Side-chain swaps in a minibinder against a YhcG N-terminal domain-containing protein

The target is a YhcG N-terminal domain-containing protein from Cyanophyceae.

Target sequence: MSDLFNLKDYETFLTDLKVRIRSAQVRAALAVNRELVLLYWQIGRDILTRQQQQGWGAKVIQTLSKDLKQEFPEMKGFSRSNLLYMRAFAQAFPDEAIVQATLGQITWYHNIALLDKLKSNEERLWYARQTVEHGWSRNVLVYQVESDLYRRMGGAITNFDRALPPPQSDLANQLLKDPYHLDFLDG

Starting binder sequence: SLSPAHKAFLRSLQKQFPKFFTEELLEAAKNPEEFAKALQNLAKDPEFQKATEEDKDFDVVREFRRKLPAEEDDEVQGFIEFVSKILFGD

Predicted starting complex, target first:
Amino acid sequence: MSDLFNLKDYETFLTDLKVRIRSAQVRAALAVNRELVLLYWQIGRDILTRQQQQGWGAKVIQTLSKDLKQEFPEMKGFSRSNLLYMRAFAQAFPDEAIVQATLGQITWYHNIALLDKLKSNEERLWYARQTVEHGWSRNVLVYQVESDLYRRMGGAITNFDRALPPPQSDLANQLLKDPYHLDFLDG
Amino acid sequence: SLSPAHKAFLRSLQKQFPKFFTEELLEAAKNPEEFAKALQNLAKDPEFQKATEEDKDFDVVREFRRKLPAEEDDEVQGFIEFVSKILFGD
């Protein structure tokens, strides 16, 4: 006769509890990620608008980088290059809803890879959805783009519409350990 | 010594900015300390600062990364970040 609990039942309970704790952590990291990606998109929109309406040039972006680094010295996102990526991101994706629903579910580093490796928004959004579905790391995403998976599958939309990447996936790990998130939350 | 991918990156910058990415600078890249000093001197050059005001360096880097094979991406990314940090304050 066992004591007050069965050791096998306890191990099952502990395993299930660990999964629930991990999933809660991933949901929290994803919420932070969405807010960060949206902030970067909004900064990019503001830069684009002012370049069109007020004649802002590249010199202004370098000045903005210096001023933002002075005001938020603990945030890593305000290099000149990253501000230029924010502009490119906002130019590529003018619809905020697409950013919130799809691109906010992958890290900023994944989004930079999409901007660098692809020219077509159709392909970028397709690969973003594949990344969430399969839990791809940034490096796996780049390998799949290089293999031209989009063309080989004919742009087929998968049946998975995940709100949360697999909790034990490489993407989940990268969301949990994203250096942009840690600096962003200081406050 | 430089990997072929590191050399290809510097050649991409040289093609766009031949005045500043001279053969002498590329030769200095074989020695990390000498290279860092050469890049720091270039970063302070007012003519270089003016030549890069229009995001031309950013466009060159993005086009190079677009063509970069996936297996070399992590290796070259560290080198690109090193050069960009010294030259542009990234």

All structures and effects on binding described here are computed predictions, not measurements.

1. The first design swaps R to E at position 66 and A to S at position 70, and is predicted to weaken binding greatly. In the starting binder, R66 lies against target D116, K117 and K119, while A70 nestles against target V142, Y143 and E146. The variant has no reliable placement. Repulsion from D116 or a hydroxyl on a largely nonpolar patch could be responsible.

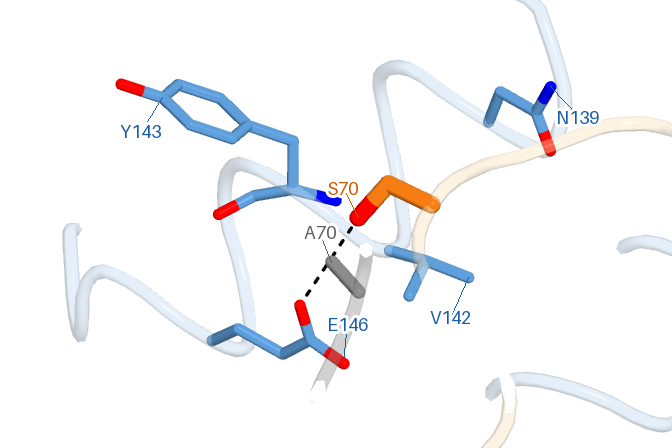
The A to S swap at position 70, with the old side chain gray, the new one orange, and target V142, Y143 and E146 blue. Here and below, any dashes link polar atoms that lie close in one sampled model; some don't hold up in repeat predictions, and the text doesn't count them.

2. With P to V at position 69 and A to T at position 70, computed binding goes down sharply. Binder P69, in a loop, only grazes target E146, and the variant cannot be docked with confidence. Losing proline may loosen the loop, or branched threonine may crowd the space that alanine fills.

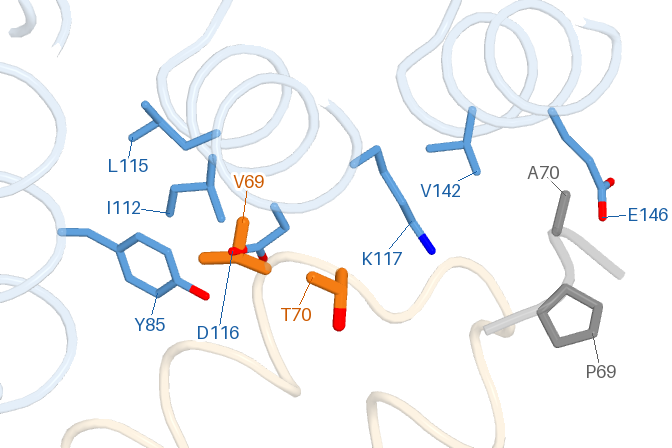
P to V at position 69 and A to T at position 70, overlaid on the earlier pose, with target K117, V142 and E146.

3. Swapping R to Q at position 62 and E to D at position 71 leaves computed binding about the same. Binder R62 rests on target Y85, hydrogen-bonds to the L115 backbone and forms a salt bridge with D116. Glutamine keeps a hydrogen bond to D116, and binder D71 gains contact with target Y143. Removing a positive charge near target R124 may help offset the losses. Neither swap is kept.

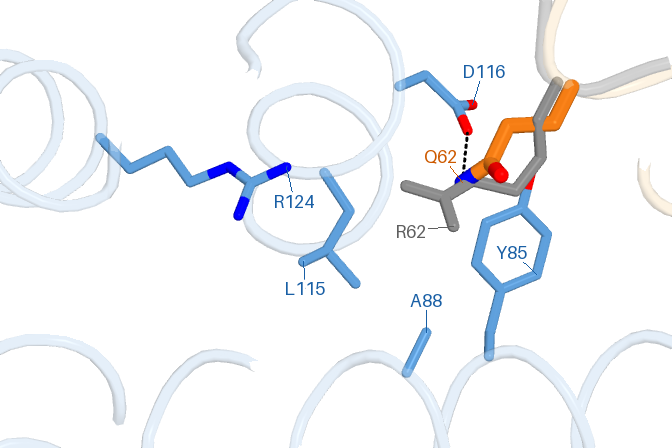
R to Q at position 62, with target Y85, L115, D116 and R124.

4. The pairing of R to L at position 66 with E to L at position 71 is strongly disfavored by the calculation. Binder E71 has no steady partner to lose, whereas R66 lies beside target D116, whose charge leucine cannot complement. No dependable complex emerges, so the cause is uncertain.

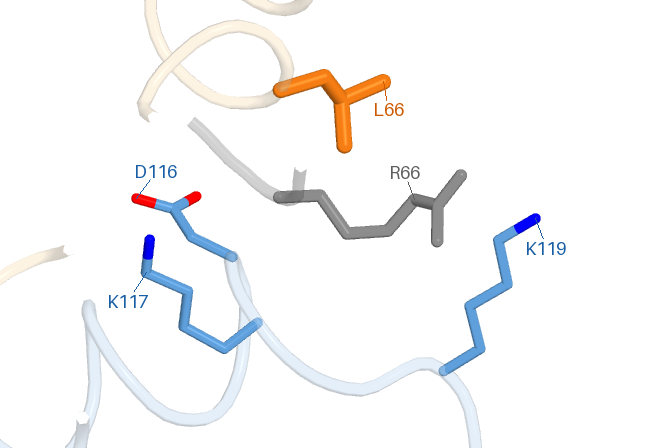
R to L at position 66, overlaid on the earlier pose, with target D116, K117 and K119.

5. Combining F to W at position 58 with R to L at position 66 is predicted to destabilize the complex severely. Binder F58 sits on the hydrophobic target residues L84 and Y85, where a larger ring may not fit. However, this design shares L66 with the previous one and likewise finds no clear binding mode, so tryptophan cannot be singled out.

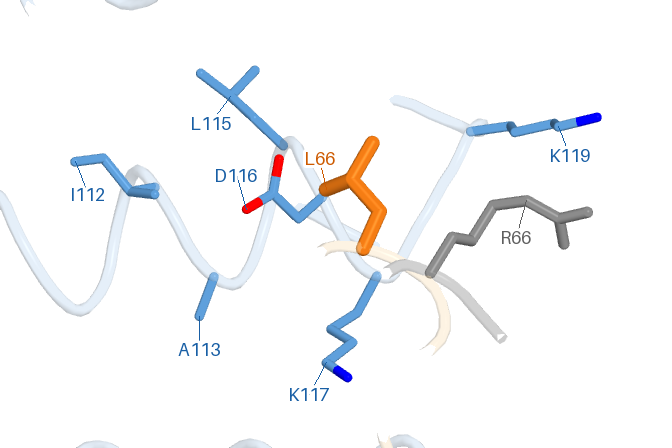
R to L at position 66, superimposed on the earlier pose, with target I112, L115, D116, K117 and K119.

6. Computed binding goes down with T to Q at position 52 and D to L at position 74. Binder Q52 only brushes target R80. Binder L74 still touches target N139 but cannot make the hydrogen bond that aspartate does, which plausibly explains the decline.

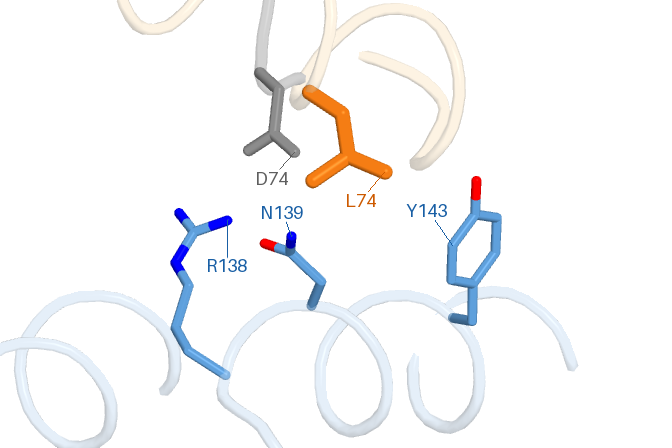
D to L at position 74, with target R138, N139 and Y143.

7. Together, V to L at position 61, E to D at position 71 and Q to D at position 77 are predicted to strengthen binding. None of the old residues holds a steady contact. Binder L61 now just reaches target S81 and Y85, binder D71 skims target Y143, and binder D77 has no consistent partner. These light contacts do not clearly explain the gain. All three swaps carry forward in the best design so far.

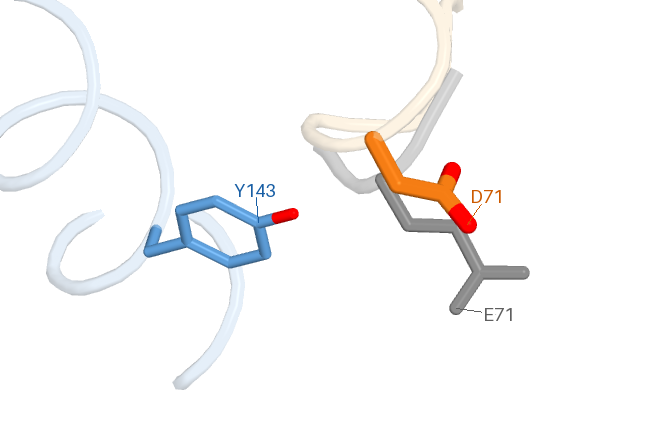
E to D at position 71, with target Y143.

8. A design with P to E at position 4 and F to L at position 58 is heavily disfavored by the calculation. Its position on the target is unresolved. Binder P4 has no steady target contact, so the likelier cause is removing the aromatic ring that covers target L84 and Y85, although an effect on the binder's first helix remains possible.

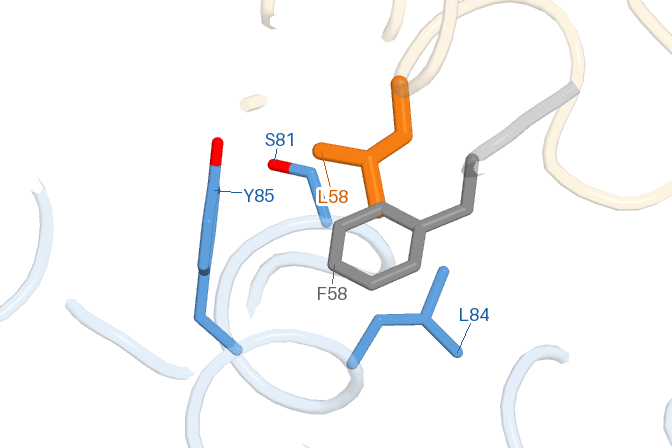
F to L at position 58, with target S81, L84 and Y85.

9. Swapping F to Y at position 58, D to E at position 73 and D to Y at position 74 sends computed binding far down. Beforehand, binder D73 pairs with target K117 and R138, and binder D74 hydrogen-bonds to target N139. The new contacts cannot be trusted, but a hydroxyl at the hydrophobic patch or a bulky ring beside N139 could be costly.

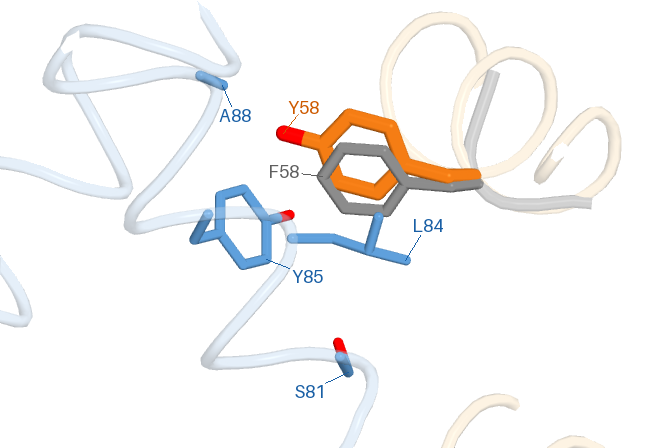
F to Y at position 58, with target S81, L84, Y85 and A88.

10. The swaps E to D at position 53 and D to R at position 55 are predicted to weaken binding greatly. Binder E53 leans on target K59, and binder D55 forms salt bridges with target R80 and R87. Placing another arginine there probably turns attraction into repulsion, consistent with the lack of a well-defined complex.

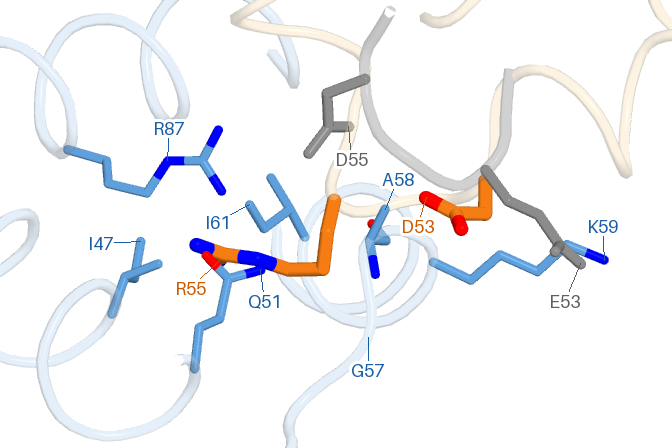
E to D at position 53 and D to R at position 55, overlaid on the earlier pose, with target A58, K59 and R87.

11. Introducing F to K at position 88 and D to K at position 90 is predicted to destabilize the complex severely. Binder F88 lies along target R80, while binder D90 makes hydrogen bonds with target K69 and the R80 backbone. The variant has no reliable placement, perhaps because this basic surface repels the added lysines.

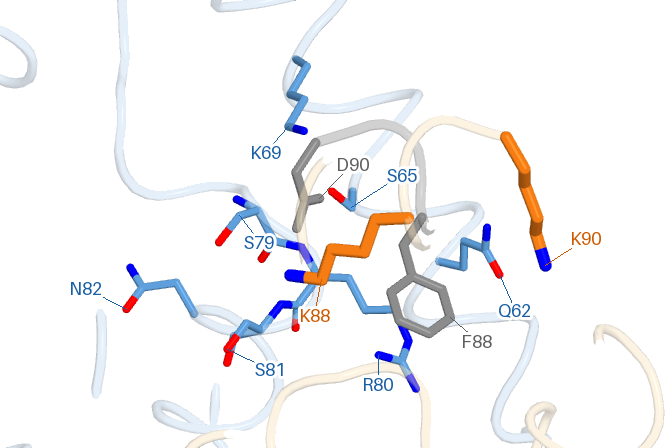
F to K at position 88 and D to K at position 90, overlaid on the earlier pose, with target K69, S79 and R80.

12. The design with D to E at position 73 and S to E at position 84 is favored by the calculation. Binder E73 keeps the salt bridges to target K117 and R138, and binder E84 edges up to target S81, though binder D74 loses its hydrogen bond to target N139. Longer reach or extra negative charge may suit this basic face, which suggests the tyrosines are the problem in design 9. This becomes the best design so far.

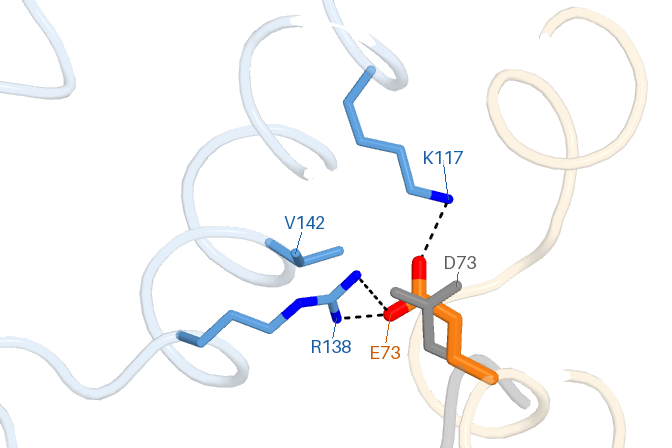
D to E at position 73, with target K117, R138 and V142.

13. With R to E at position 66 and A to R at position 70, computed binding falls steeply. Binder E66 retains only faint contact with target D116, K117 and K119. Binder R70 keeps the backbone hydrogen bond to target E146 but trades Y143 for N139, and distant binder G89 loses its bond to target K69. A large residue at position 70 may shift the whole binder, though neither swap is tested alone.

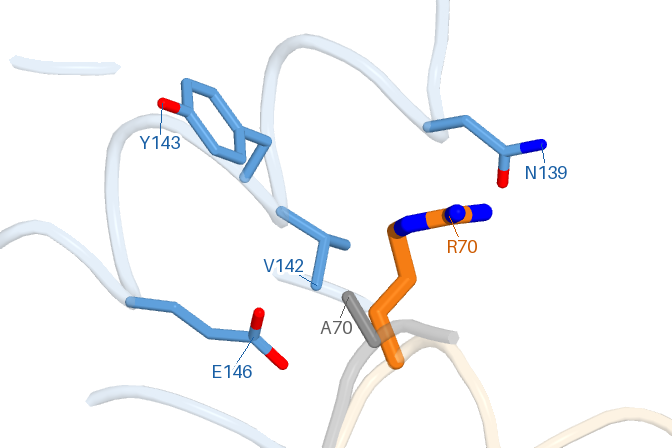
A to R at position 70, with target N139, V142, Y143 and E146.

14. Swapping D to W at position 57 and R to K at position 66 is predicted to stabilize the complex. Local contacts do not explain this: binder W57 gives up a salt bridge to target R80 and hardly meets S81, while binder K66 only brushes target D116 and K117. The benefit may come from easing repulsion with target K119, or from new packing of binder F58 against target S81 and binder E73 against target R138. Both swaps join the best design so far.

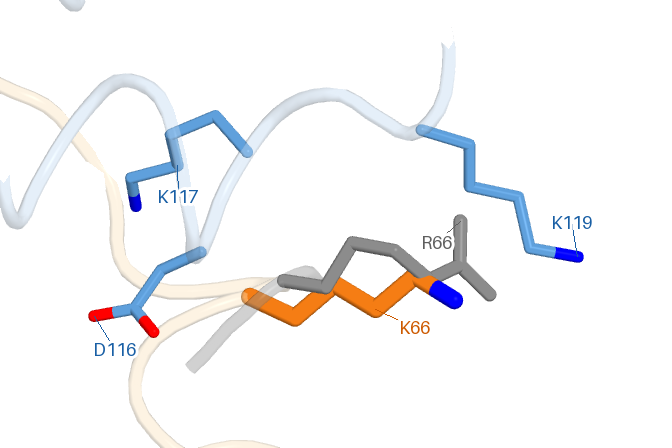
R to K at position 66, with target D116, K117 and K119.

15. The combination of R to I at position 65 and D to Y at position 77 is predicted to weaken binding. Binder I65 keeps the backbone bond to target K117 but loses the salt bridge to D116. Binder D77, by now paired with target R138, gives way to a tyrosine that hydrogen-bonds to it and lies against it. Binder E53 also loses its salt bridge to target K59. Neutral contacts seem to be poor substitutes for these charge pairs.

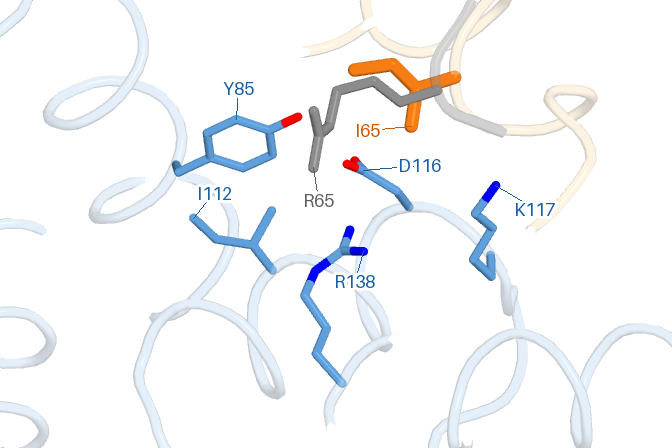
R to I at position 65, with target Y85, D116, K117 and R138.

16. After F to E at position 88 and D to R at position 90, computed binding is essentially unchanged. Binder R90 scarcely reaches target K69, but binder E88 takes over the salt bridge to K69 and the hydrogen bond to the target R80 backbone that binder D90 supplied. Unlike in design 11, an acid remains here and apparently compensates, perhaps helped by new contacts with target Y109. The swaps are not kept.

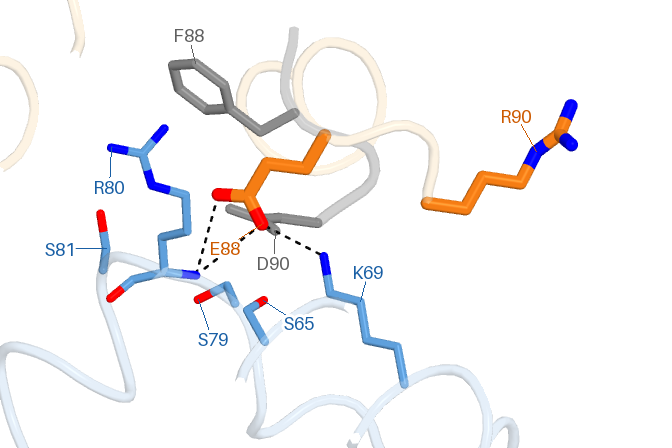
F to E at position 88 and D to R at position 90, with target K69, S79 and R80.

17. Swapping E to G at position 84 and D to S at position 90 is strongly disfavored by the calculation. Binder G84 loses the hydrogen bond that glutamate now makes to target S81, and may also weaken its own helix. Binder S90 stays against target S79 but no longer engages K69 or the R80 backbone. Removing both acids probably loosens this end of the interface.

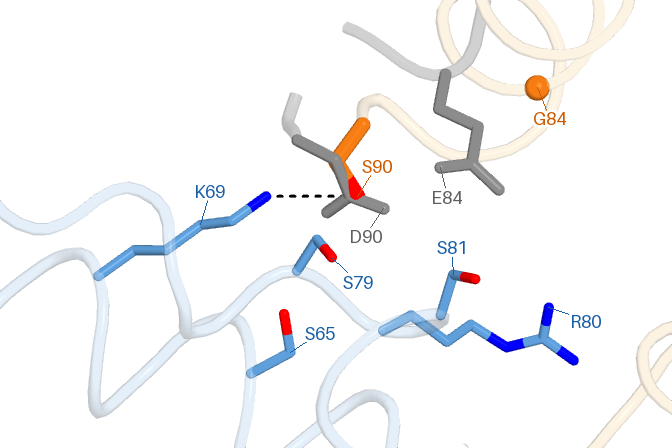
E to G at position 84 and D to S at position 90, with target K69, S79, R80 and S81.

The best design overall is design 14, which is predicted to bind far more strongly than the start and has a confidently modelled interface. It carries W57, L61, K66, D71, E73, D77 and E84.

Final binder sequence: SLSPAHKAFLRSLQKQFPKFFTEELLEAAKNPEEFAKALQNLAKDPEFQKATEEDKWFDVLREFRKKLPADEEDEVDGFIEFVEKILFGD

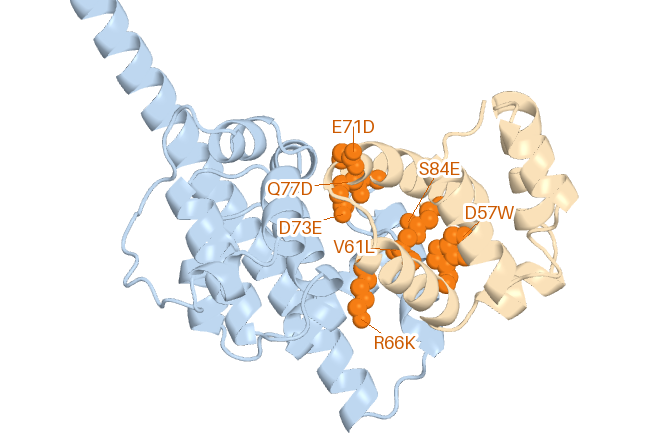
The final complex, with the target pale blue, the binder pale orange and side chains that differ from the start as orange spheres.

The predictions favor a binder that surrounds small hydrophobic contacts with acids matched to this basic target. Binder F58, supported by L61, covers the target patch at L84 and Y85, while the small binder A70 fits against target V142 and Y143. Carboxylates suit binder positions 53 and 55, facing target K59 and R87; positions 73, 74 and 77, around target R138; and positions 81 and 84, facing target K76 and S81. Another at position 90, or alternatively 88, serves target K69. Around target D116 the preference reverses, favoring binder R65, lysine or arginine at 66, and arginine or glutamine at 62.

Because the swaps come in groups, individual preferences remain inferences. The predictions argue against replacing binder F58, enlarging A70, putting leucine or glutamate at 66, reversing the charge at 55, or stripping acids from the binder's last helix and tail without supplying another nearby.